A binder for this site on a GreA/GreB family transcription elongation factor from Flavobacteriaceae faced a problem of mixed chemistry. Nonpolar side chains, spread over helices and loops, lay close to lysines and an arginine. Nonpolar surface is best shielded from water, whereas a charged group must either stay solvated or find a polar partner, so the binder had to cover the one without stranding the other.

Target sequence: MKEQLFTACKDYLEERINRIQSSLEDLNEALQNETKSSAGDKYETSREMINTEVNKLSVQLQQFKKLQATLEMARIRKDSTTVQLGSAVKTSAANYFLAIPAGEINSGKEKFYAIGVNSPVAQALMGKAVSENFSFNGKENKILDIF

Starting minibinder, 77 residues: SVPEELKEALDKIQDQGSPEARIAASQLFFFLDLSPEKKEGEIMKLAKKYGLSEEEVEMLREAMRLISMLDKEELSQ

Predicted starting complex, target first:
Amino acid sequence: MKEQLFTACKDYLEERINRIQSSLEDLNEALQNETKSSAGDKYETSREMINTEVNKLSVQLQQFKKLQATLEMARIRKDSTTVQLGSAVKTSAANYFLAIPAGEINSGKEKFYAIGVNSPVAQALMGKAVSENFSFNGKENKILDIF
Amino acid sequence: SVPEELKEALDKIQDQGSPEARIAASQLFFFLDLSPEKKEGEIMKLAKKYGLSEEEVEMLREAMRLISMLDKEELSQ
């Protein structure tokens, strides 16, 4: 049940990490060619552009790796009757999975929004129990189930 | 192992801590990249915000320590 939500989040992160790692490998090869390449003497800004992109991608990679750790923490927490990191929450508006910001994901036929705990909707849900109301986007909604 | 110890630390917060401590524990991951001094400062901000006892603060410190160890073992390898 929640396992499909965890798997969807895991796959989301792995796909993005793999893409970033591939791009970093290509860029690092290009940087190594600088010491023996005529491109270096014509386009000194080319090296700076590659280094800027490597730094950008390295920051993104670290961010996704930290989301992997967050997802693992969400998985190992024991179930709670109140909303916390790792909770799947059904509401009168939408269904949410509090783990990482992965967008729309599915568990069987049911759609969930994977959200980080710092998001406004997660903050509105945090610590609440089934049958409690929460306010989001100026609308009052009700928590229907937590698992 | 570190994952098992972290689970035990988080379970202790859920079993023995206030609801406010449980909410605070969900936020510890955001401090992961901070220096040890800054991590302690953020924990103390949570303690003040949520009115946590000294015992609850110590539980957060232990969880933060274990989160930091887990990150090093699983992400830097």
């Amino acid at each position: 049940m929640k396992e499909q939500l965890f798997t969807a989040c895991k796959d989301y992160l792995e796909e993005r990490i793999n893409r970033i790692q591939s791009s970093l490998e290509d860029l690092n090869e290009a940087l190594q060619n600088e010491t023996k390449s005529s491109a270096g003497d014509k386009y000194e800004t080319s090296r700076e552009m590659i280094n800027t992109e490597v730094n950008k991608l390295s920051v993104q990679l670290q961010q996704f790796k930290k989301l992997q750790a967050t997802l693992e923490m969400a998985r190992i927490r024991k179930d709670s009757t109140t909303v916390q990191l790792g909770s799947a929450v059904k509401t009168s508006a939408a269904n949410y999975f509090l783990a990482i910001p992965a967008g729309e994901i599915n568990s069987g036929k049911e759609k969930f929004y994977a959200i980080g705990v710092n998001s406004p909707v997660a903050q509105a849900l945090m610590g609440k129990a089934v049958s409690e109301n929460f306010s989001f986007n100026g609308k009052e909604n009700k928590i229907l189930d937590i698992f | 192992s570190v994952p098992e110890e972290l689970k035990e630390a988080l379970d202790k917060i859920q079993d023995q801590g206030s609801p406010e401590a449980r909410i605070a524990a969900s936020q510890l991951f955001f401090f992961l990249d901070l220096s040890p001094e800054k991590k302690e400062g953020e924990i103390m901000k949570l303690a003040k915000k949520y009115g946590l006892s000294e015992e609850e603060v110590e539980m957060l410190r232990e969880a933060m320590r274990l989160i930091s160890m887990l990150d090093k073992e699983e992400l830097s390898q």

All structures and changes in binding described here were predicted by computation, and none was measured.

In the starting model, helix 1 of the binder laid L6, K7 and L10 against target I76, and D11, Q14 and D15 against target K78. On helix 2, S26 hydrogen-bonded to target R77 and the backbone of target L85, while I23, F29 and F30 covered largely nonpolar surface. Binder D33 formed a salt bridge with target K66, and I67 on binder helix 4 touched target M73. Each round compared a variant with the reference, the best design up to that point.

## Round 1: Q14E and F30L

Together, Q14E and F30L left predicted binding about the same. The glutamine had hydrogen-bonded to target R77 and the backbone of target K78; glutamate formed a salt bridge with R77 instead. Leucine covered target V117 and N118, as phenylalanine had. Either both exchanges were even or their effects cancelled. The starting design remained the reference.

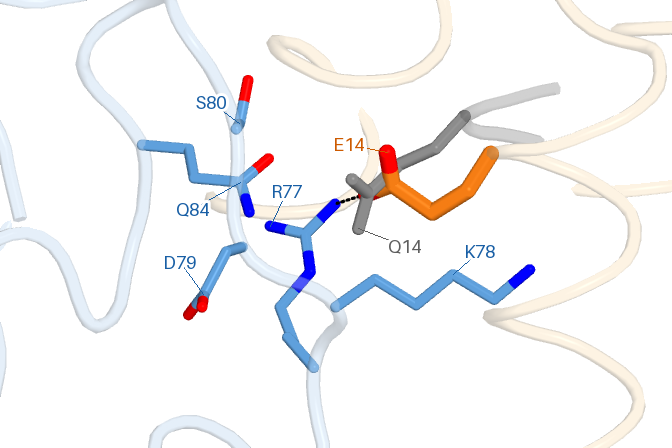
Q14E near target R77 and K78, with the old side chain in gray, the new one in orange and target residues in blue. Each close-up shows one of several predicted models, with close polar atoms joined by dashes; a bond that most other predictions lack is treated as absent in the text.

## Round 2: F29L

F29L made no appreciable difference to predicted binding and was not kept. The ring on helix 2 had rested against target A69, T70 and M73, and leucine retained the last two. An aromatic side chain therefore seemed unnecessary here.

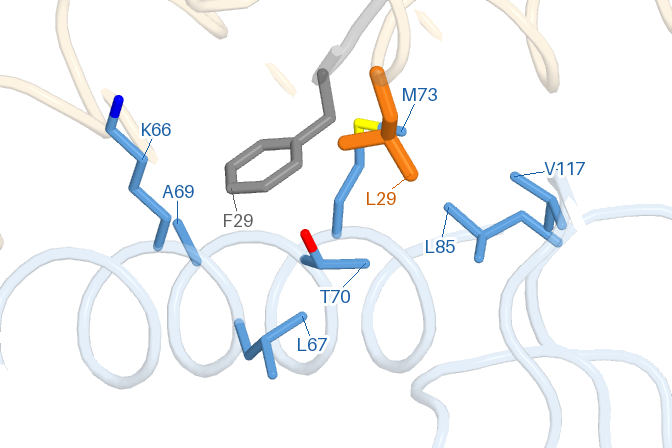
F29L beside target A69, T70 and M73.

## Round 3: L6V, D15Y and L75K

The variant carrying L6V, D15Y and L75K was predicted to bind more weakly. In the reference, binder L6 touched target I76, binder D15 paired with target K78, and L75 on helix 4 grazed target K65. The variant could not be placed reliably, so its contacts were unknown. A shorter nonpolar side chain, a missing negative charge or a new positive charge near target lysines could each have contributed.

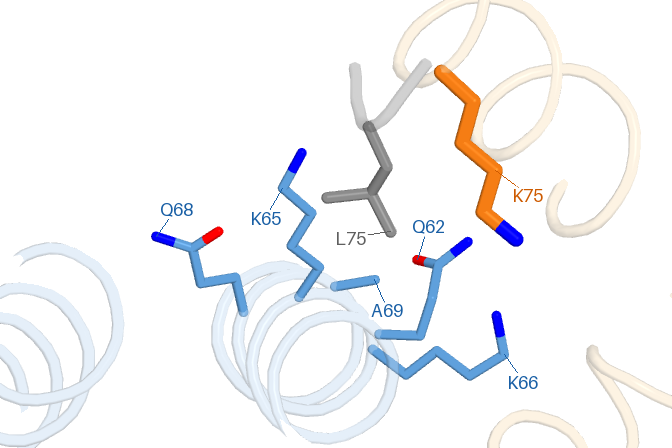
L75K near target Q62, K65 and K66, with the variant laid onto the earlier design's pose.

## Round 4: L10P

L10P brought a predicted loss. The leucine had reached from helix 1 to target M73 and I76, and no dependable complex emerged for its replacement. Proline has little reach and lacks the amide hydrogen used in helical hydrogen bonding, so it may have both removed packing and disturbed the helix.

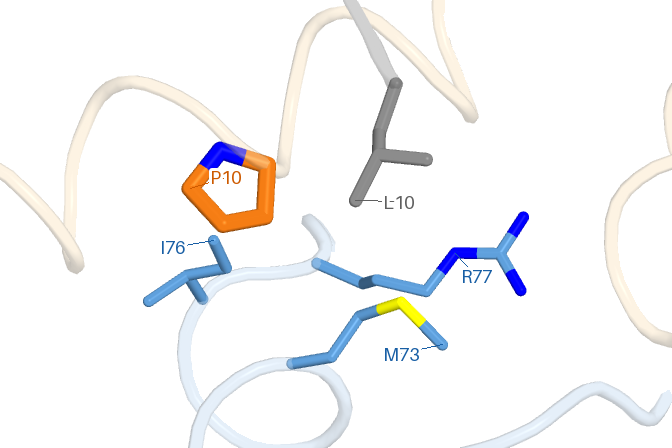
L10P near target M73, I76 and R77, with the variant superimposed on the earlier design's pose.

## Round 5: Q27Y and E74I

Q27Y and E74I produced a predicted gain. Q27 on helix 2 had made no lasting contact, whereas tyrosine lay against target V117 and M126. On helix 4, E74 had brushed the like-charged target E72, whereas isoleucine settled on target A69. Binder S26 also gained packing with target L85. Both edits plausibly buried more nonpolar surface, and the second may have relieved repulsion, but their shares could not be separated. The variant became the reference.

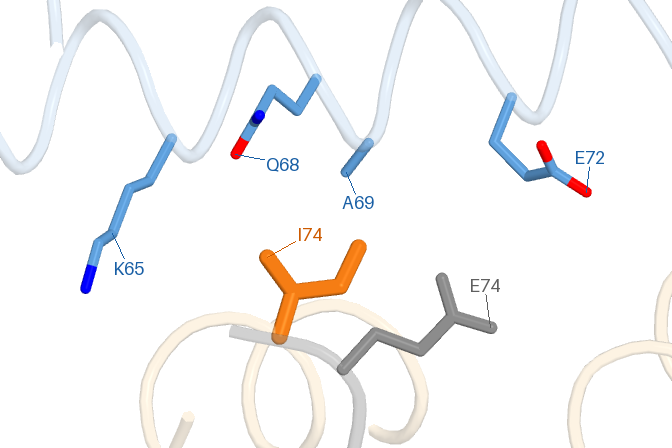
E74I among target K65, Q68, A69 and E72.

## Round 6: L6F

Predicted binding held steady with L6F. Phenylalanine preserved the leucine's contact with target I76 and extended to target M73. The helix 1 position evidently had room for a ring, but the added contact brought no clear benefit, and leucine stayed.

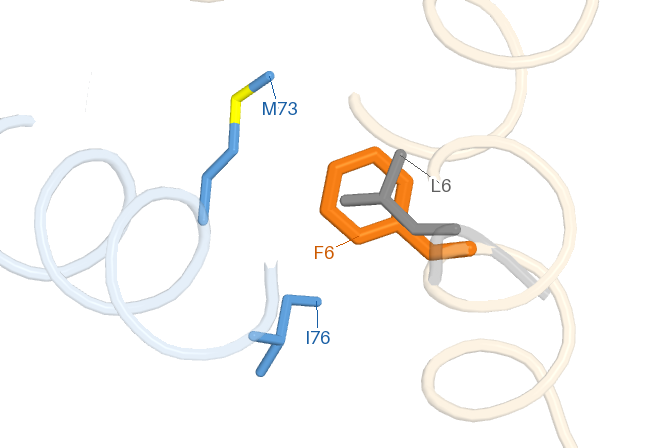
L6F beside target M73 and I76.

## Round 7: I23V, S26E and D33S

Combining I23V, S26E and D33S gave essentially no predicted change. Valine lost the isoleucine's hold on target M126 and G127, and serine at loop position 33 gave up the salt bridge to target K66. Glutamate at 26, however, replaced a hydrogen bond to target R77 with a salt bridge and kept the bond to the target L85 backbone. Among other shifts, binder D71 took over the pairing with target K66. New interactions apparently offset lost ones, and the reference stood.

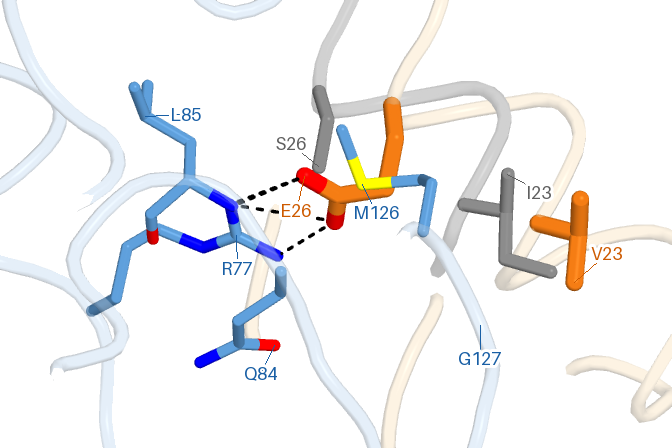
S26E and I23V with target R77, Q84, L85, M126 and G127.

## Round 8: L10V, R22F and Y27S

A large predicted loss followed L10V, R22F and Y27S. Binder L10 had touched target I76, the backbone of binder R22 had hydrogen-bonded to target R77, and binder Y27 had covered target V117 and M126. The variant had no trustworthy bound arrangement. Serine is too small to replace a ring's packing, which offered one likely cause, although neither of the other edits could be excluded.

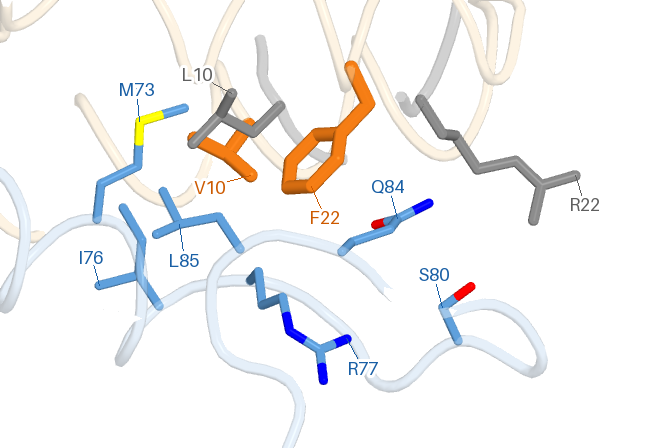
L10V and R22F near target I76, R77 and Q84.

## Round 9: I23V, S26I and F29V

With I23V, S26I and F29V, the binder was predicted to bind far more weakly, and its position on the target became uncertain. All three edits lay on helix 2. Isoleucine could not supply the hydroxyl of S26, which had bonded to target R77 and the L85 backbone. The valines shortened side chains that had met target M126 and G127, and A69 and T70, respectively. Since I23V had been tolerated in round 7, suspicion fell more on the other two edits.

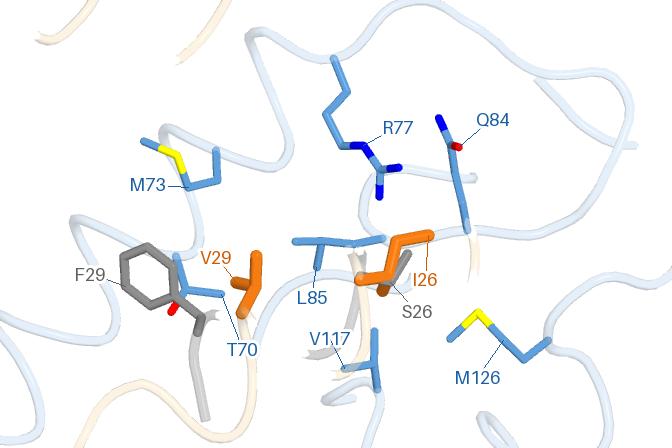
S26I and F29V near target T70, R77 and L85, with the variant laid onto the earlier design's pose.

## Round 10: Q14E

On its own, Q14E resulted in a predicted loss. In this reference the glutamine hydrogen-bonded to target Q84 and the backbone of target K78. Glutamate still leaned on K78 but exchanged those bonds for a salt bridge to target R77. An amide can donate hydrogen bonds and a carboxylate cannot, and the new ion pair may not have repaid that cost. The neutral result in round 1 had involved both a different reference and an accompanying edit.

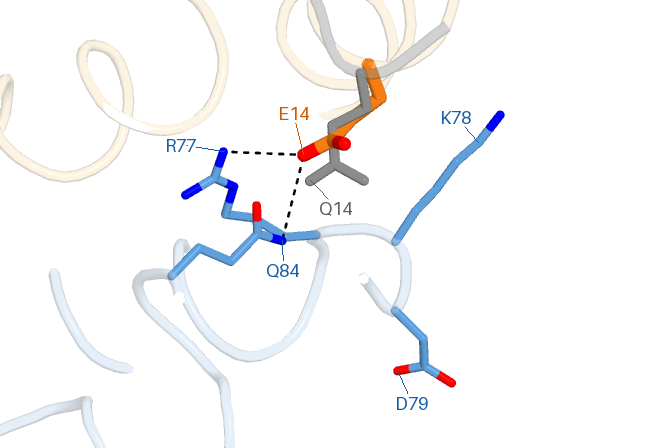
Q14E with target R77, K78, D79 and Q84.

## Round 11: I23F and L75M

The pair I23F and L75M weakened predicted binding. Phenylalanine met target M126 and G127, just as isoleucine had, and methionine added target Q62 to the leucine's contact with target K65. These contacts did not explain the loss, and neither edit was retained.

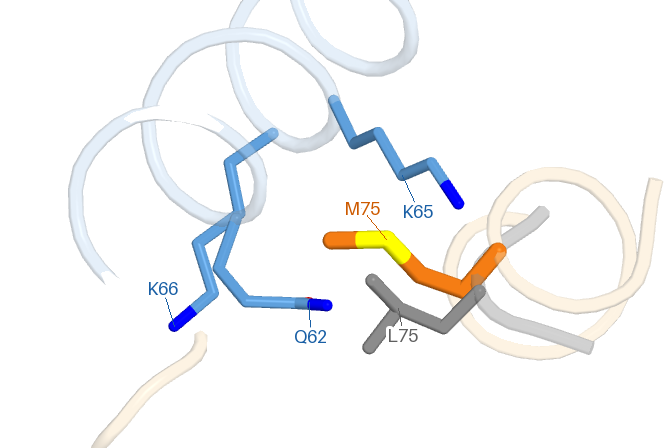
L75M beside target Q62, K65 and K66.

## Round 12: F29P

The F29P variant was predicted to bind far more tightly. Phenylalanine had been lying on target A69 and T70, whereas proline fitted against target T70, M73 and L85. Elsewhere, binder K7 gained a hydrogen bond to the target I76 backbone, and binder L70 reached target A69.

Proline usually strains a helix, but late in helix 2 its compact, rigid ring may have let the neighbouring helices seat better. Simply removing bulk seemed an incomplete explanation, since leucine had been neutral and valine had belonged to a losing combination. F29P was carried into the new reference.

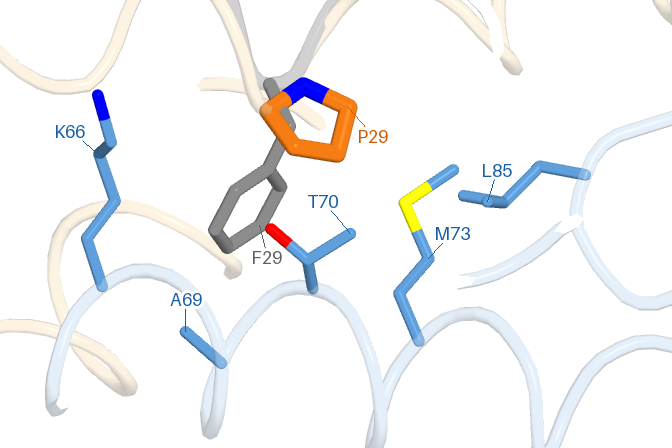
F29P among target A69, T70, M73 and L85.

## Round 13: Q14I, I67V and L75K

Q14I, I67V and L75K amounted to neither a predicted gain nor a loss. Isoleucine replaced a hydrogen bond to the target K78 backbone with packing, while binder D11 picked up a bond to that backbone, perhaps compensating. Valine at 67 lost target A69 and only skimmed target M73. Lysine at 75 lay along target Q62, K65 and K66, so a positive charge there was tolerable in this combination. The reference did not change.

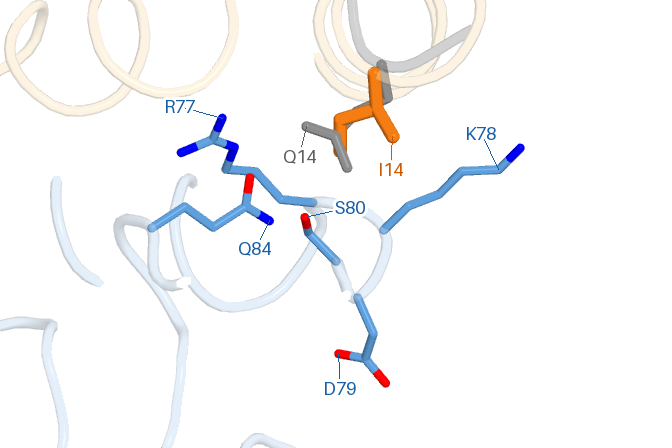
Q14I near target R77, K78 and D79.

## Round 14: P3I

P3I had little effect on predicted binding and was set aside. At the start of helix 1, proline and isoleucine alike made only glancing contact with target E72 and I76. The position was probably too peripheral for a larger nonpolar group to matter.

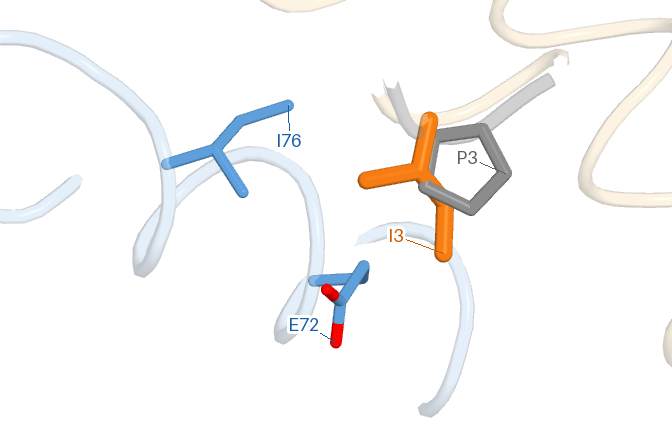
P3I near target E72 and I76.

## Round 15: L6V

L6V alone caused a large predicted loss. Valine still touched target I76, but binder K7 lost its hydrogen bond to that residue's backbone and binder L70 left target A69, although binder L10 gained target R77. Valine is shorter than leucine and, being branched next to the backbone, less suited to a helix. It may have shifted the seating of helix 1, since both lost contacts belonged to unedited residues.

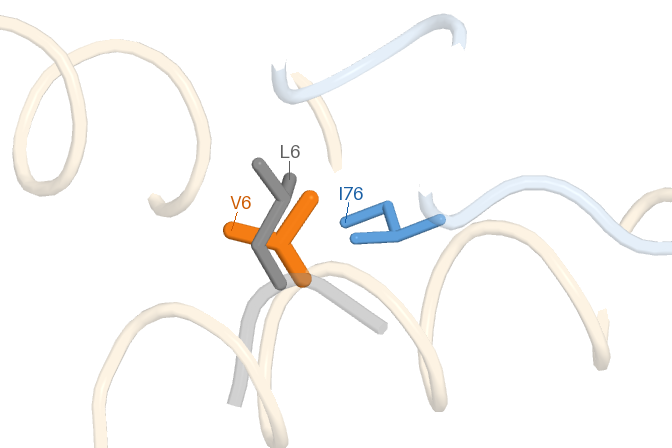
L6V beside target I76.

## Round 16: K7Y, A25L and F30I

After K7Y, A25L and F30I, predicted binding was much as before. Tyrosine stayed against target I76 without the lysine's hydrogen bond. On helix 2, leucine reached target M73 and R77, which alanine had scarcely met, and isoleucine kept the phenylalanine's contacts with target V117 and N118. Binder D11 and Q14 also gained polar contacts with target K78 and R77, respectively. The additions yielded no net advantage, and the edits were dropped.

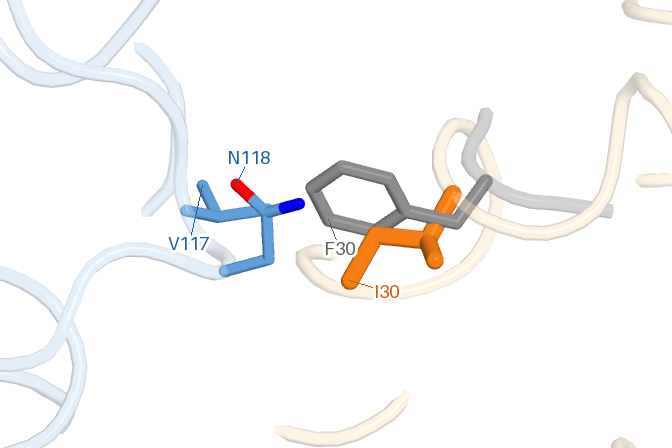
F30I with target V117 and N118.

## Round 17: L6W

The binder bearing L6W was predicted to bind more weakly. Tryptophan spread beyond target I76 to E72 and M73, and binder Q14 gained hydrogen bonds. However, binder S26, P29 and I67 lost packing with target M126, L85 and M73, respectively. The indole may have propped the surfaces apart. Taken with valine and phenylalanine, it suggested a preferred range of sizes at position 6.

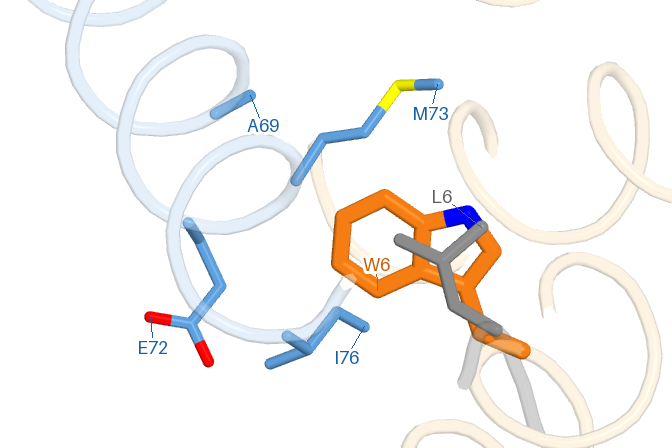
L6W near target E72, M73 and I76.

## Round 18: Y27K, L32E and L70I

Predicted binding fell sharply with Y27K, L32E and L70I. Binder Y27 had covered target V117, Q123 and M126 and hydrogen-bonded to Q123. Binder L32 had rested on target K66, and binder L70 on target A69 and E72. No convincing model of the new complex was obtained. Putting charges at two packing positions was a plausible cause, although altered branching at 70 might also have mattered.

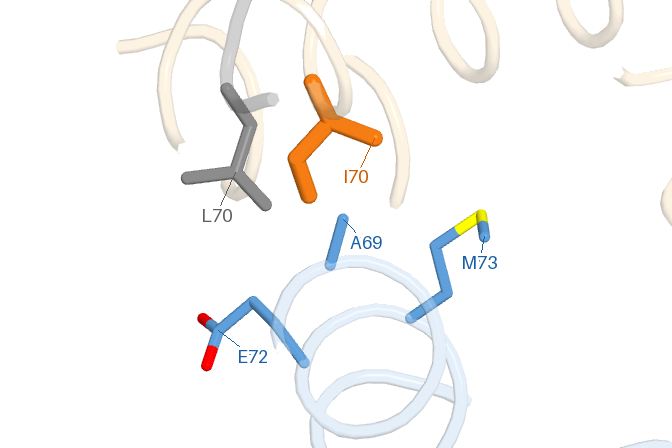
L70I beside target A69, E72 and M73.

## Round 19: F30L, I67A and D71Y

F30L, I67A and D71Y together gave a predicted gain. On helix 4, D71 had only grazed target K65, K66 and A69; tyrosine packed against all three and hydrogen-bonded to the target Q62 backbone. Alanine at 67 kept target M73 but released A69. Leucine at 30 retained target V117 and N118, and its backbone bonded to target K66.

An aromatic ring can lie along the methylene groups of lysine while leaving the charge in water, and the smaller residue one turn away may have made room for it. No edit was tested alone, so the credit belonged to the set, which entered the reference.

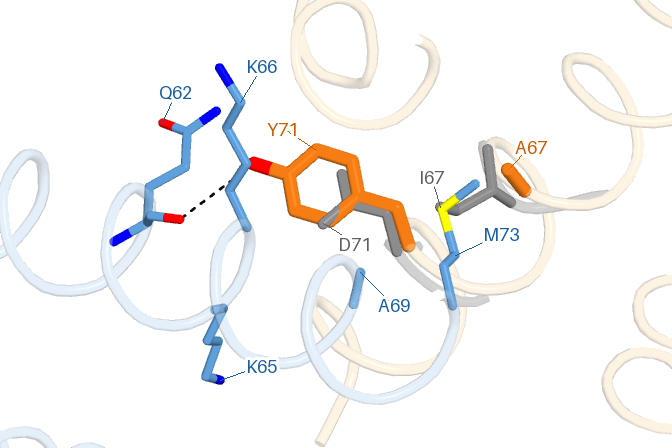
D71Y and I67A with target Q62, K65, K66, A69 and M73.

## The resulting design

The round 19 variant was the best overall and was predicted to bind far more tightly than the starting design. It carried Q27Y, F29P, F30L, I67A, D71Y and E74I.

Final sequence: SVPEELKEALDKIQDQGSPEARIAASYLPLFLDLSPEKKEGEIMKLAKKYGLSEEEVEMLREAMRLASMLYKEILSQ

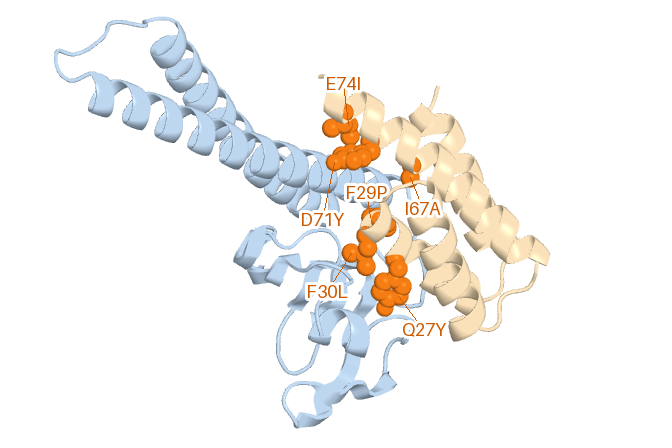
The whole final complex, with the target in pale blue, the binder in pale orange and side chains that differ from the start as orange spheres.

On binder helix 1, the predictions favored leucines at 6 and 10 against target I76, with phenylalanine an acceptable alternative at 6. Nearby, binder K7 and Q14 hydrogen-bonded to the target backbone, and binder D15 supplied a negative charge for target K78.

On helix 2, they favored isoleucine at 23 and tyrosine at 27 around target M126, and a side chain at 26 able to bond with target R77 and the L85 backbone. Proline at 29, against target T70, M73 and L85, gave the only predicted gain traceable to a single edit. Position 30 accepted phenylalanine, leucine or isoleucine over target V117 in the combinations tried. On helix 4, the favored set was alanine at 67, tyrosine at 71 and aliphatic residues at 70, 74 and 75, covering the target helix from Q62 to M73.

The predictions argued against valine or tryptophan at binder position 6, proline at 10 and glutamate alone at 14. Less directly, because other edits accompanied them, they also argued against isoleucine at 26 and serine or lysine at 27. Despite the site's positive charges, adding acidic residues brought no predicted gain. The models favored closely fitted nonpolar packing, including along the stems of the target's lysines, with hydrogen bonds to the target backbone preserved.